Single-residue edits to a nanobody designed against a bacterial ArsR family transcriptional regulator

Target sequence: MNDFSQQFHAISDEKRQQILAHLEEKPRCVNEIVDLFQLSQSAVSKHLSVLKNAGLVEGNRSGQNVIYSLNHETLRCCCREFFQKFQCCNKLFSGKRSETL

Starting nanobody (VHH) sequence: QVQLQESGGGLVMTGGSLRLSCAVSGRTLSLVAVAWFRQAPGKEREFVSGMIWASGNTYSADSVKDRFTISRDKTKNTVYLQMNSLKPEDTAVYYCAAATDVDIKRRYLAEAYKYWGQGTQVTVSS

The two are predicted to dock like this:
């Protein structure tokens, strides 16, 4: 059974969508995201926690900082598995692999 | 990857108002900042007003901060520049620009913005 509710809740927020896009570019620590977005550290940390709990990002300690990176496989697989269930969407995934997905 | 299209320019009398629009499309999730720049004939482009995409925080040049207001309509992905109390020295081509990787120290610099619109002419007459 595929339950995607945690992943969809995690990506439903515009700021979390933006965080994912910037983590796709390169891994970043909390302070880098704070600087780019001009959000509070507590807000960024809370967003990252929601994304991490959904398996969409990973945190790895590097010295005193945690470096967050996009879990590319989780994002790709969850999106493919969910949208393949709908006729309007499944043609996009049939036998084709795309870097834009 | 980001496309910008300005509109709303024109001829206006001193003391008048105009609202410029910048339609933003493409890969907008990667935006960090959107800003307005202007260039008068024979002069360098100069920063006017900008917005940090995620927070909505705005920043403006001192010369316009009490007359110009930048805002955004998230449902239309459109950025506006409301220009009030216009002066002849505001006459210029106004450009919308976007950056996907700009830090807070470089946000005033035109070279930090990778994507540019075509510009819209604003002319302020006596």
């Amino acid at each position: 059974m595929n339950d995607f509710s945690q992943q969809f809740h995690a990506i439903s927020d515009e700021k979390r969508q933006q965080i994912l896009a910037h983590l796709e570019e390169k891994p970043r620590c909390v302070n880098e995201i704070v600087d780019l977005f001009q959000l509070s550290q507590s807000a960024v940390s809370k967003h990252l926690s929601v994304l991490k709990n959904a398996g969409l990002v990973e945190g790895n300690r590097s010295g005193q900082n945690v470096i967050y990176s996009l879990n590319h496989e989780t994002l790709r697989c969850c999106c493919r598995e969910f949208f393949q269930k709908f006729q309007c969407c499944n043609k996009l995934f049939s036998g084709k692999r795309s870097e834009t997905l | 990857q980001v496309q910008l299209q300005e509109s709303g320019g024109g001829l206006v009398m001193t003391g008048g108002s105009l609202r410029l629009s910048c339609a933003v499309s493409g890969r907008t999730l990667s935006l960090v900042a959107v800003a307005w720049f202007r260039q008068a004939p024979g002069k360098e482009r100069e920063f006017v007003s900008g917005m940090i995409w995620a927070s909505g925080n705005t920043y403006s040049a001192d010369s316009v901060k009490d007359r110009f207001t930048i805002s955004r309509d998230k449902t239309k992905n459109t950025v506006y520049l409301q220009m009030n109390s216009l002066k002849p020295e505001d006459t210029a081509v106004y450009y919308c620009a976007a950056a996907t990787d700009v830090d807070i120290k470089r946000r005033y610099l035109a070279e930090a913005y990778k994507y540019w619109g075509q510009g819209t002419q604003v002319t302020v007459s006596s």

The site on the ArsR family regulator comprises a helical face from Glu14 to Glu25, a second helical stretch from Asp35 to Phe37, and the loop residues Gln38 and Leu39. In the starting design, CDR1 of the binder lies against target Gln17, His22 and Leu36, CDR2 covers target Phe37 and Gln38, and framework Lys74 forms a salt bridge with target Glu14. Residues are numbered sequentially along each chain, without an antibody numbering scheme.

All structures and effects on binding described here are computed rather than measured. Each trial makes one edit to the binder, starting from the best design so far, and is compared with that design.

Trial 1. The edit p.Ser30Leu changes a CDR1 serine whose contact with the target is a backbone hydrogen bond to His22. It is predicted to boost binding and is carried forward. Leu30 keeps the hydrogen bond and rests against target Ala21, His22 and Glu25, while binder Arg27 gains a salt bridge with Glu25. The larger, nonpolar side chain probably covers helix surface that serine leaves open.

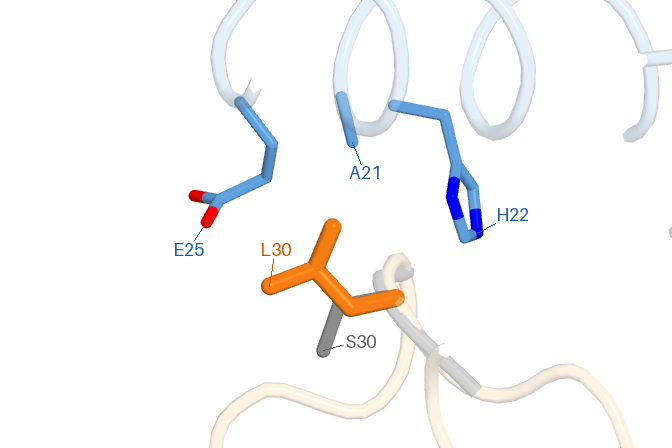
The p.Ser30Leu edit, with the old side chain in gray, the new one in orange, and target Ala21, His22 and Glu25 in blue. Each close-up shows one of several predicted models, with close polar atoms joined by dashes; a bond that most other predictions lack is treated as absent in the text.

Trial 2. In CDR2, p.Ser55Thr replaces a serine that hydrogen-bonds to the backbone of target Phe37 and lies against Gln38. Predicted binding is reduced, and serine stays. Thr55 only grazes target Phe37, Gln38 and Leu39, and binder Arg72 loses a salt bridge with target Glu14. The added methyl group may keep the hydroxyl from reaching its backbone partner.

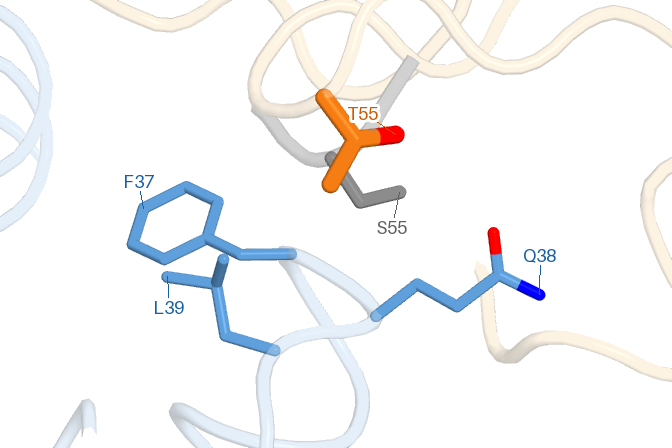
The p.Ser55Thr edit beside target Phe37, Gln38 and Leu39.

Trial 3. The edit p.Val102Met lengthens a CDR3 side chain in marginal contact with target Leu36. It is expected to enhance affinity and joins the best design so far. Met102 has the same marginal contact, so its own packing does not explain the result. Elsewhere, binder Ser55 gains a backbone-to-backbone hydrogen bond with target Phe37, binder Asp101 forms salt bridges with target Lys26 and Arg28, and binder Asp103 no longer sits near the like-charged target Asp35, although binder Arg72 loses its bridge to target Glu14. The benefit may come indirectly, from how the loops settle.

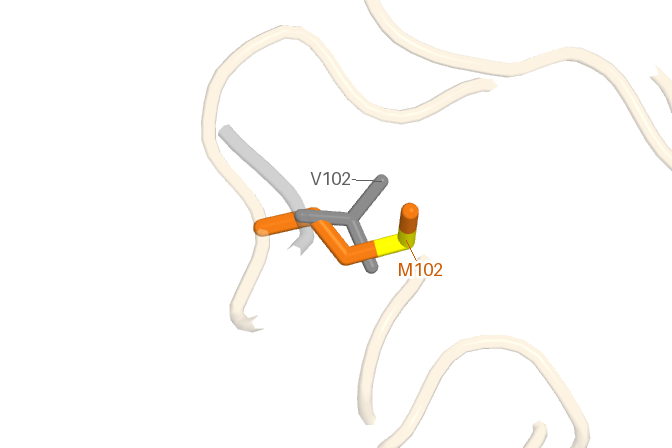
The p.Val102Met edit, with no target residue close enough to be drawn.

Trial 4. The edit p.Leu30Lys puts a positive charge in place of the CDR1 leucine that covers target Ala21, His22 and Glu25. It is predicted to be strongly deleterious and is discarded. Lys30 retains the Ala21 contact and the backbone bond to His22 but gives up the rest of the packing. Binder Arg27 also loses its salt bridges with target Glu24 and Glu25. Despite the nearby glutamates, this position appears to suit a nonpolar side chain better than a complementary charge.

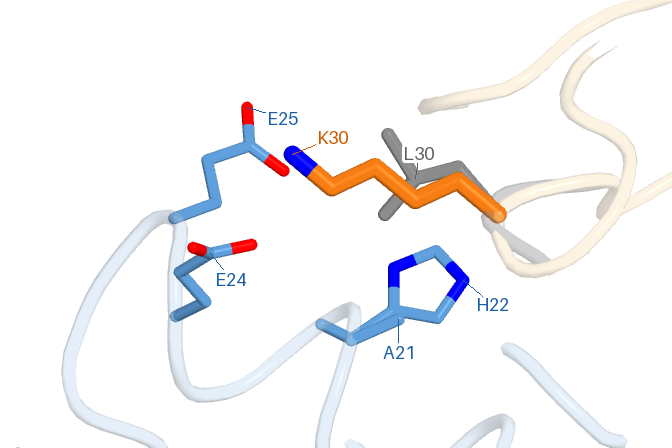
The p.Leu30Lys edit with target Ala21, His22, Glu24 and Glu25.

Trial 5. Also in CDR1, p.Leu29Lys replaces a leucine that rests on target Gln17. The edit is predicted to diminish binding and is not kept. Lys29 still lies against Gln17 and adds a hydrogen bond to it. That bond may not repay the cost of partly removing a charged group from water.

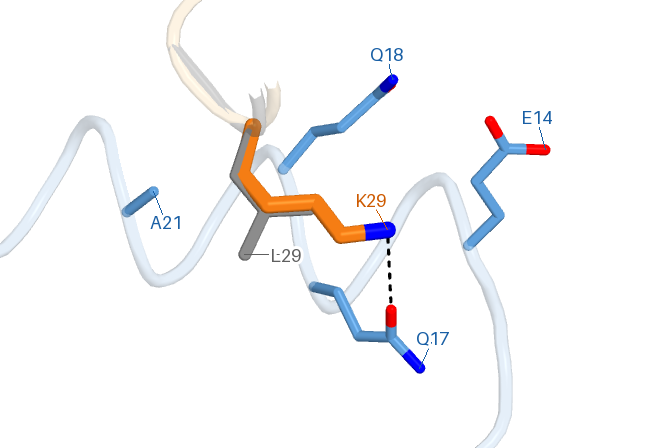
The p.Leu29Lys edit facing target Glu14, Gln17, Gln18 and Ala21.

Trial 6. The edit p.Arg27Leu removes the CDR1 arginine that forms salt bridges with target Glu24 and Glu25. It is expected to reduce affinity, so arginine remains. Leu27 makes no lasting contact with the target, and binder Asp101 loses its bridges to target Lys26 and Arg28. A shorter aliphatic side chain probably has little to offer this acidic end of the helix.

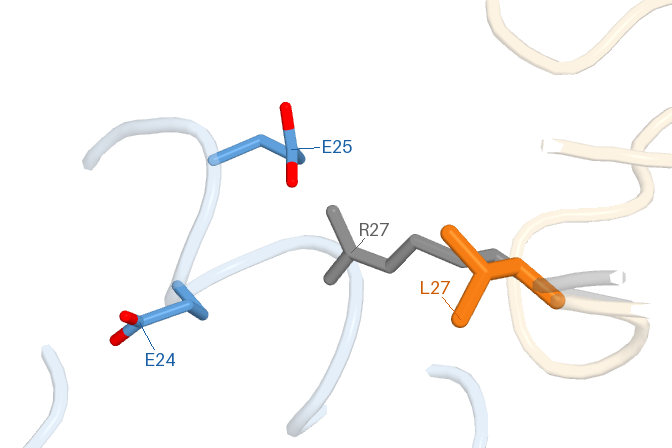
The p.Arg27Leu edit near target Glu24 and Glu25.

Trial 7. With p.Arg27Tyr, an aromatic ring replaces the same arginine, the partner of target Glu24 and Glu25. Predicted binding is essentially unchanged, and the edit is not adopted. Tyr27 brushes target Ala21 and Glu24, while binder Leu29 and Leu31 gain backbone hydrogen bonds to target Gln18. These contacts, which do not appear with Leu27, may offset the lost salt bridges.

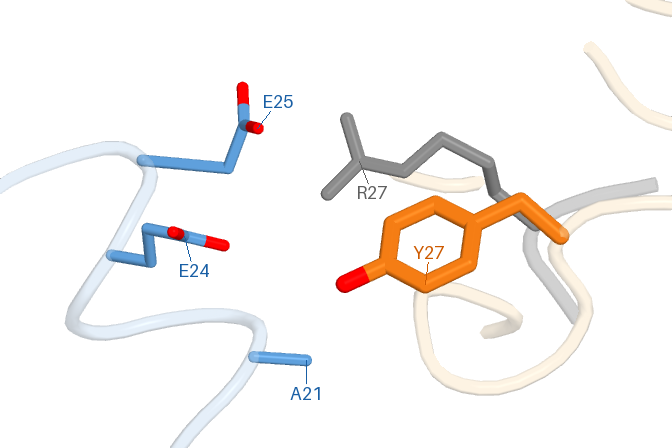
The p.Arg27Tyr edit with target Ala21, Glu24 and Glu25.

Trial 8. The edit p.Ala54Leu enlarges a CDR2 residue that sits against target Phe37. Predicted binding is sharply reduced, and alanine is retained. Leu54 reaches target Lys15, Gln18, Phe37 and Leu39, but binder Ser55 loses its backbone-to-backbone bond with Phe37, and binder Asp101 its bridge to target Lys26. Although leucine touches more of the target, its bulk probably pushes CDR2 out of position.

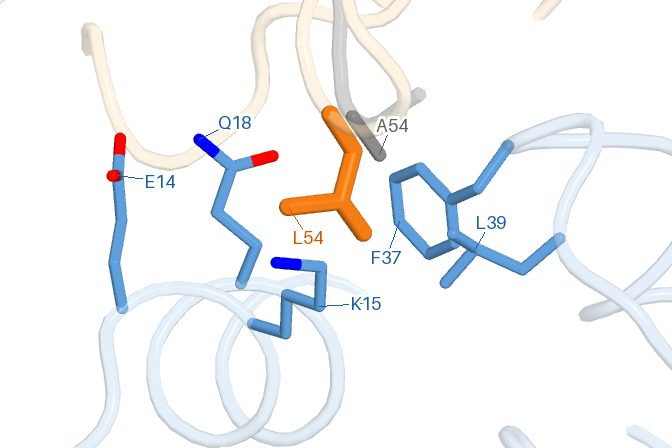
The p.Ala54Leu edit among target Glu14, Lys15, Gln18, Phe37 and Leu39.

Trial 9. In CDR3, p.Thr100Pro replaces a threonine that only skims target His22. The edit is predicted to diminish binding greatly and is dropped. Pro100 is just as peripheral, but binder Asp101 loses its bridges to target Lys26 and Arg28, and binder Ser55 its backbone-to-backbone bond with target Phe37, even as binder Arg72 regains target Glu14. Proline restricts the backbone and lacks an amide hydrogen, so it may distort the loop.

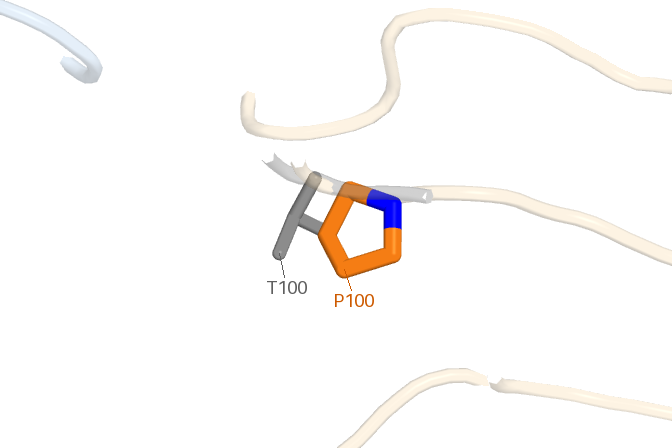
The p.Thr100Pro edit, with no target residue near enough to show.

Trial 10. The edit p.Ile52Tyr changes a CDR2 isoleucine in contact with target Phe37 and Gln38. It is predicted to be roughly neutral, and isoleucine stays. Tyr52 keeps only the Gln38 contact, and binder Ile104 no longer lies against that glutamine. The position seems able to accommodate a ring without profiting from it.

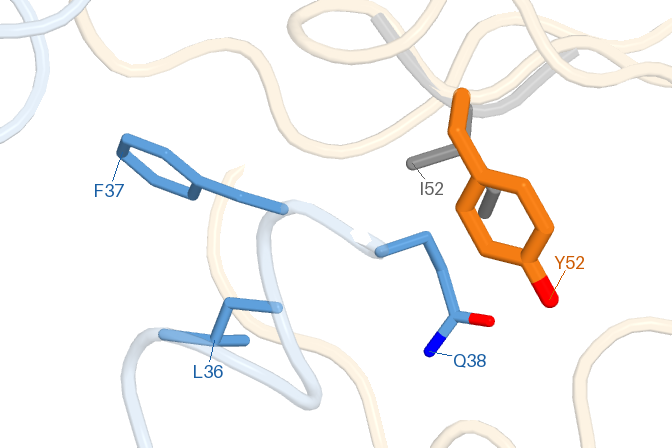
The p.Ile52Tyr edit beside target Leu36, Phe37 and Gln38.

Trial 11. The edit p.Leu30Ser restores the starting residue in place of the CDR1 leucine lying on target Ala21, His22 and Glu25. Predicted binding is reduced, so leucine is kept. Ser30 makes only the backbone bond to His22, and salt bridges are lost from binder Arg27 to target Glu25 and from binder Asp101 to target Lys26 and Arg28. This mirrors trial 1 and suggests that the leucine packing still matters with Met102 present.

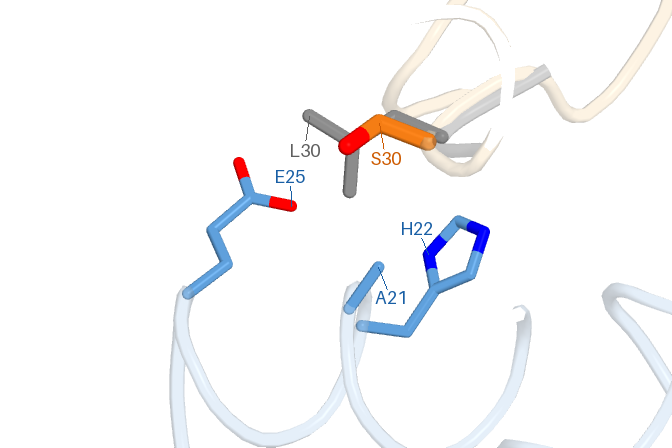
The p.Leu30Ser edit with target Ala21, His22 and Glu25.

Trial 12. In CDR2, p.Asn57Phe replaces an asparagine that now makes only slight contact with target Gln38. The edit is predicted to be deleterious and is set aside. Phe57 finds no stable partner on the target, and the other contacts are unaltered, so they explain little. One possibility is that a nonpolar ring is poorly suited to an exposed, polar rim of the interface.

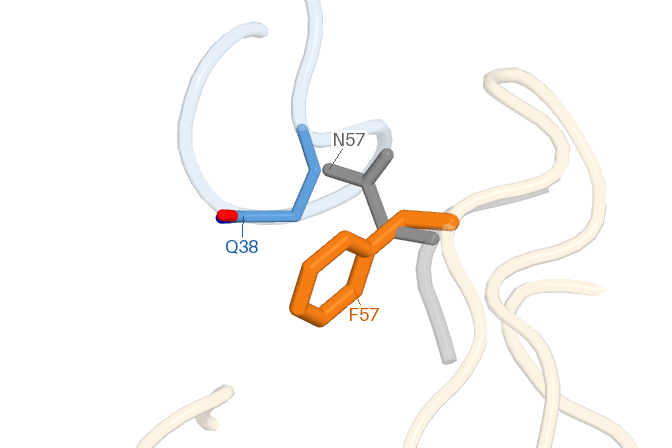
The p.Asn57Phe edit near target Gln38.

Trial 13. The edit p.Leu30Glu introduces a negative charge where the CDR1 leucine meets target Ala21, His22 and Glu25. It is expected to reduce affinity severely and is rejected. The complex cannot be modelled with confidence, so no new contacts can be assigned. Loss of nonpolar packing and repulsion from target Glu24 and Glu25 are plausible causes.

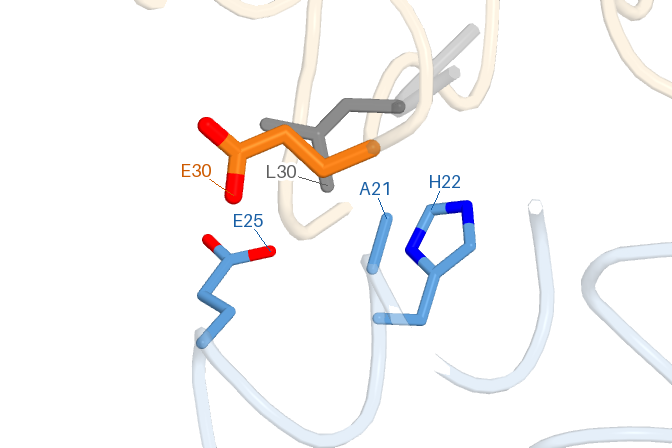
The p.Leu30Glu edit alongside target Ala21, His22 and Glu25.

Trial 14. In CDR3, p.Ile104Trp replaces an isoleucine that rests against target Gln38. Predicted binding is improved, and the edit is carried forward. Trp104 keeps that contact and hydrogen-bonds to the backbone at target Asp35 and Leu36. CDR2 also shifts: binder Ala54 gains contact with target Leu39, while binder Ile52 loses its packing on target Phe37 and binder Ser55 its hydrogen bonds to that residue. Framework Arg72 again pairs with target Glu14. The indole probably suits this spot because it combines a broad surface with an NH donor for carbonyls left free at the end of a helix.

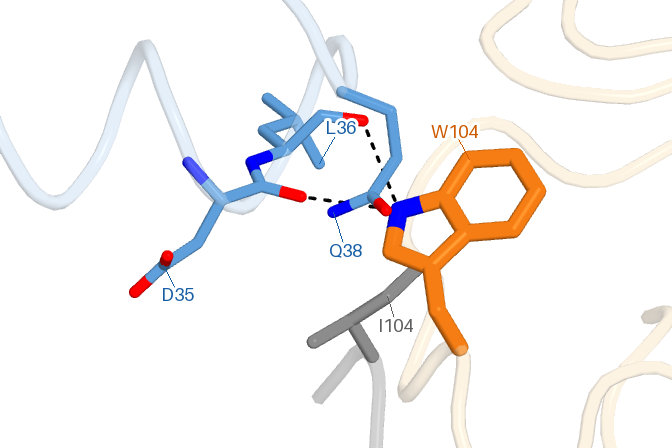
The p.Ile104Trp edit with target Asp35, Leu36 and Gln38.

Trial 15. The edit p.Leu31Val shortens a CDR1 residue that has no persistent target contact. It is predicted to be about neutral and is not retained. Val31 and binder Leu29 form backbone hydrogen bonds to target Gln18, and binder Trp53 gains a hydrogen bond to target Glu14. These bonds may do little more than replace bonds to water.

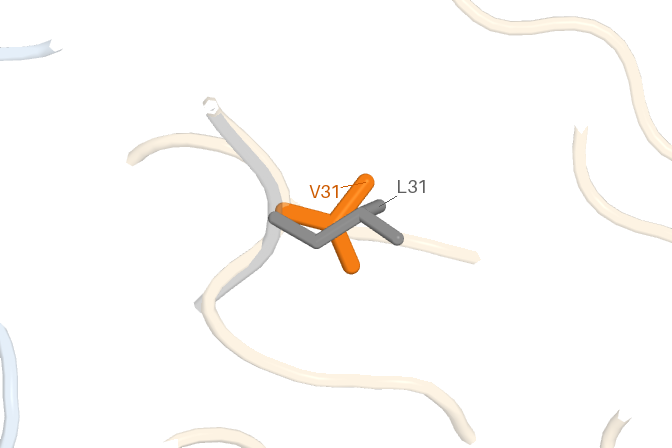
The p.Leu31Val edit, with no target residue within drawing distance.

Trial 16. The edit p.Ser55Thr is now made with Trp104 present, where the CDR2 serine merely grazes target Leu39. Predicted binding is about the same, and serine stays. Thr55 lightly touches target Phe37, Gln38 and Leu39, as in trial 2. The outcomes probably differ because serine then had a hydrogen bond to lose and here has none with the target.

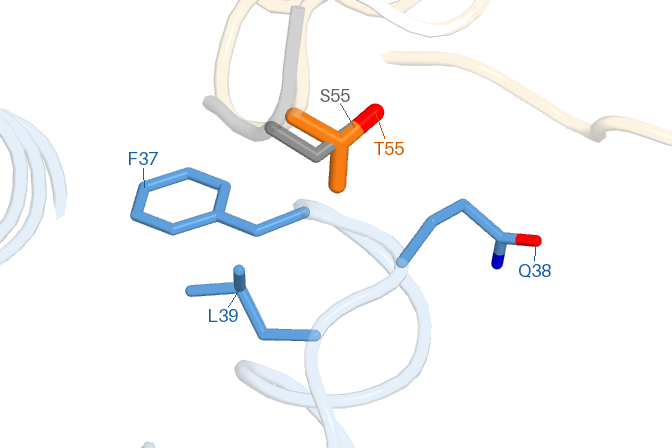
The p.Ser55Thr edit next to target Phe37, Gln38 and Leu39.

Trial 17. The edit p.Ile52Val trims the CDR2 isoleucine that lies against target Gln38. It is expected to leave affinity largely unaltered and is not taken up. Val52 preserves the contact, suggesting that the extra carbon of isoleucine contributes little.

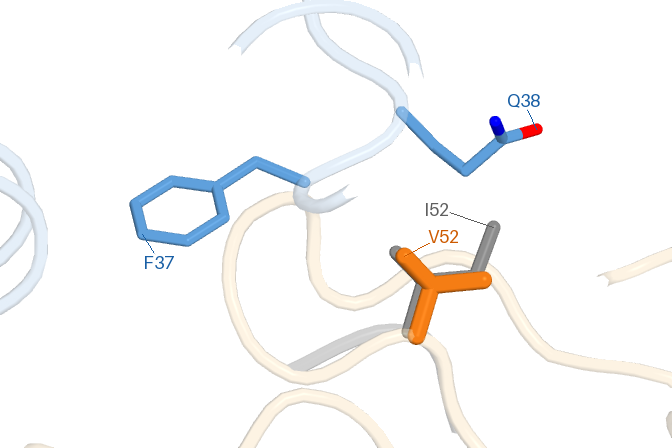
The p.Ile52Val edit with target Phe37 and Gln38.

Trial 18. In CDR3, p.Ala110Pro changes an alanine that makes no regular contact with the target. Predicted binding is effectively unchanged, and alanine remains. Pro110 likewise stays clear of the target. This part of the loop appears to tolerate a backbone restriction that position 100 does not.

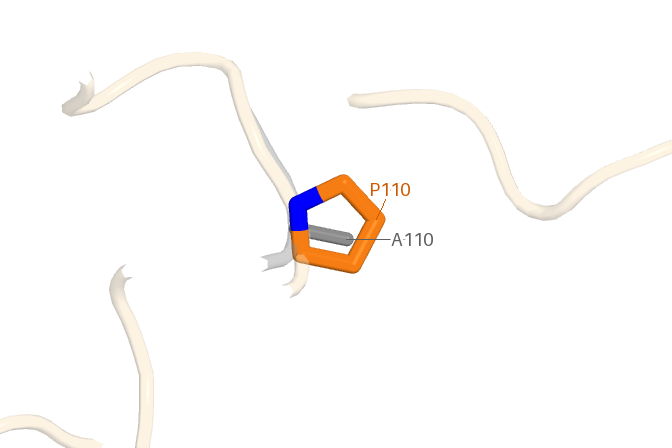
The p.Ala110Pro edit, with no target residue close enough to appear.

Trial 19. The edit p.Asp101Asn removes the charge from a CDR3 residue that, in the best design so far, only brushes target Leu36. It is predicted to be near neutral and is not carried forward. Asn101 makes the same faint contact. The salt bridges to target Lys26 and Arg28 seen in earlier models are not a steady feature of this design, which may be why the charge is dispensable.

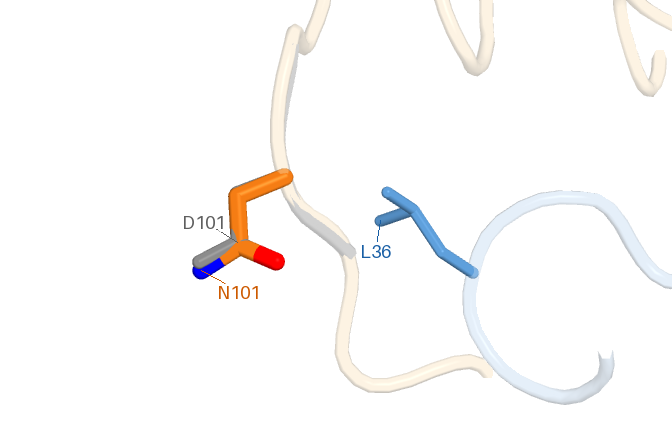
The p.Asp101Asn edit near target Leu36.

The best design overall is p.Ser30Leu + p.Val102Met + p.Ile104Trp. Its predicted binding is greatly improved over that of the starting design, and its interface is modelled with confidence.

Final nanobody sequence: QVQLQESGGGLVMTGGSLRLSCAVSGRTLLLVAVAWFRQAPGKEREFVSGMIWASGNTYSADSVKDRFTISRDKTKNTVYLQMNSLKPEDTAVYYCAAATDMDWKRRYLAEAYKYWGQGTQVTVSS

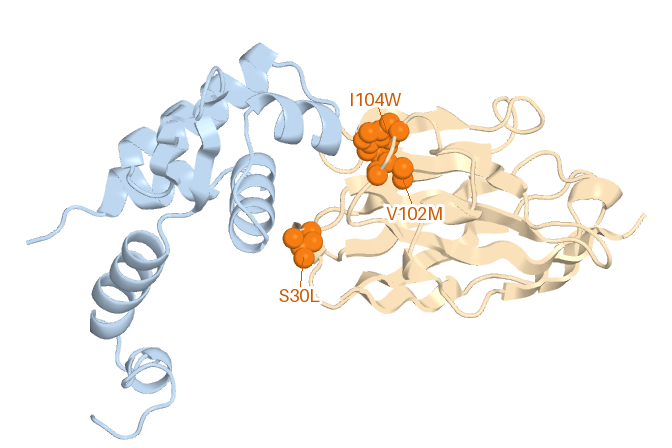
The whole final complex, with the target in pale blue, the binder in pale orange, and the side chains that differ from the start as orange spheres.

The predictions favor a binder that covers the target's helical face with nonpolar side chains and meets its acidic ends with positive ones. Binder Leu30, lying on target Ala21, His22 and Glu25, is preferred to serine and strongly preferred to lysine or glutamate. Binder Leu29, on target Gln17 and Ala21, is likewise preferred to lysine. Binder Arg27 pairs with target Glu24 and Glu25, where tyrosine can substitute but leucine falls short. Framework Arg72 pairs with target Glu14, and binder Val32 covers target Leu36 and Phe37, although neither position is tested by an edit.

Around target Asp35 to Leu39, the predictions favor tryptophan at binder position 104, which can both pack and donate a hydrogen bond to the backbone, and a small residue such as alanine at position 54. Binder position 52 accepts isoleucine, valine or tyrosine against target Gln38, and methionine is preferred to valine at position 102, apparently for indirect reasons. The binder changes to avoid, on these predictions, are lysine at 29, either charge at 30, added bulk at 54, phenylalanine at 57, proline at 100, and threonine at 55 when serine there bonds to the target backbone. Added contacts alone are a poor guide, since the model can gain packing or hydrogen bonds while predicted binding stays level or falls.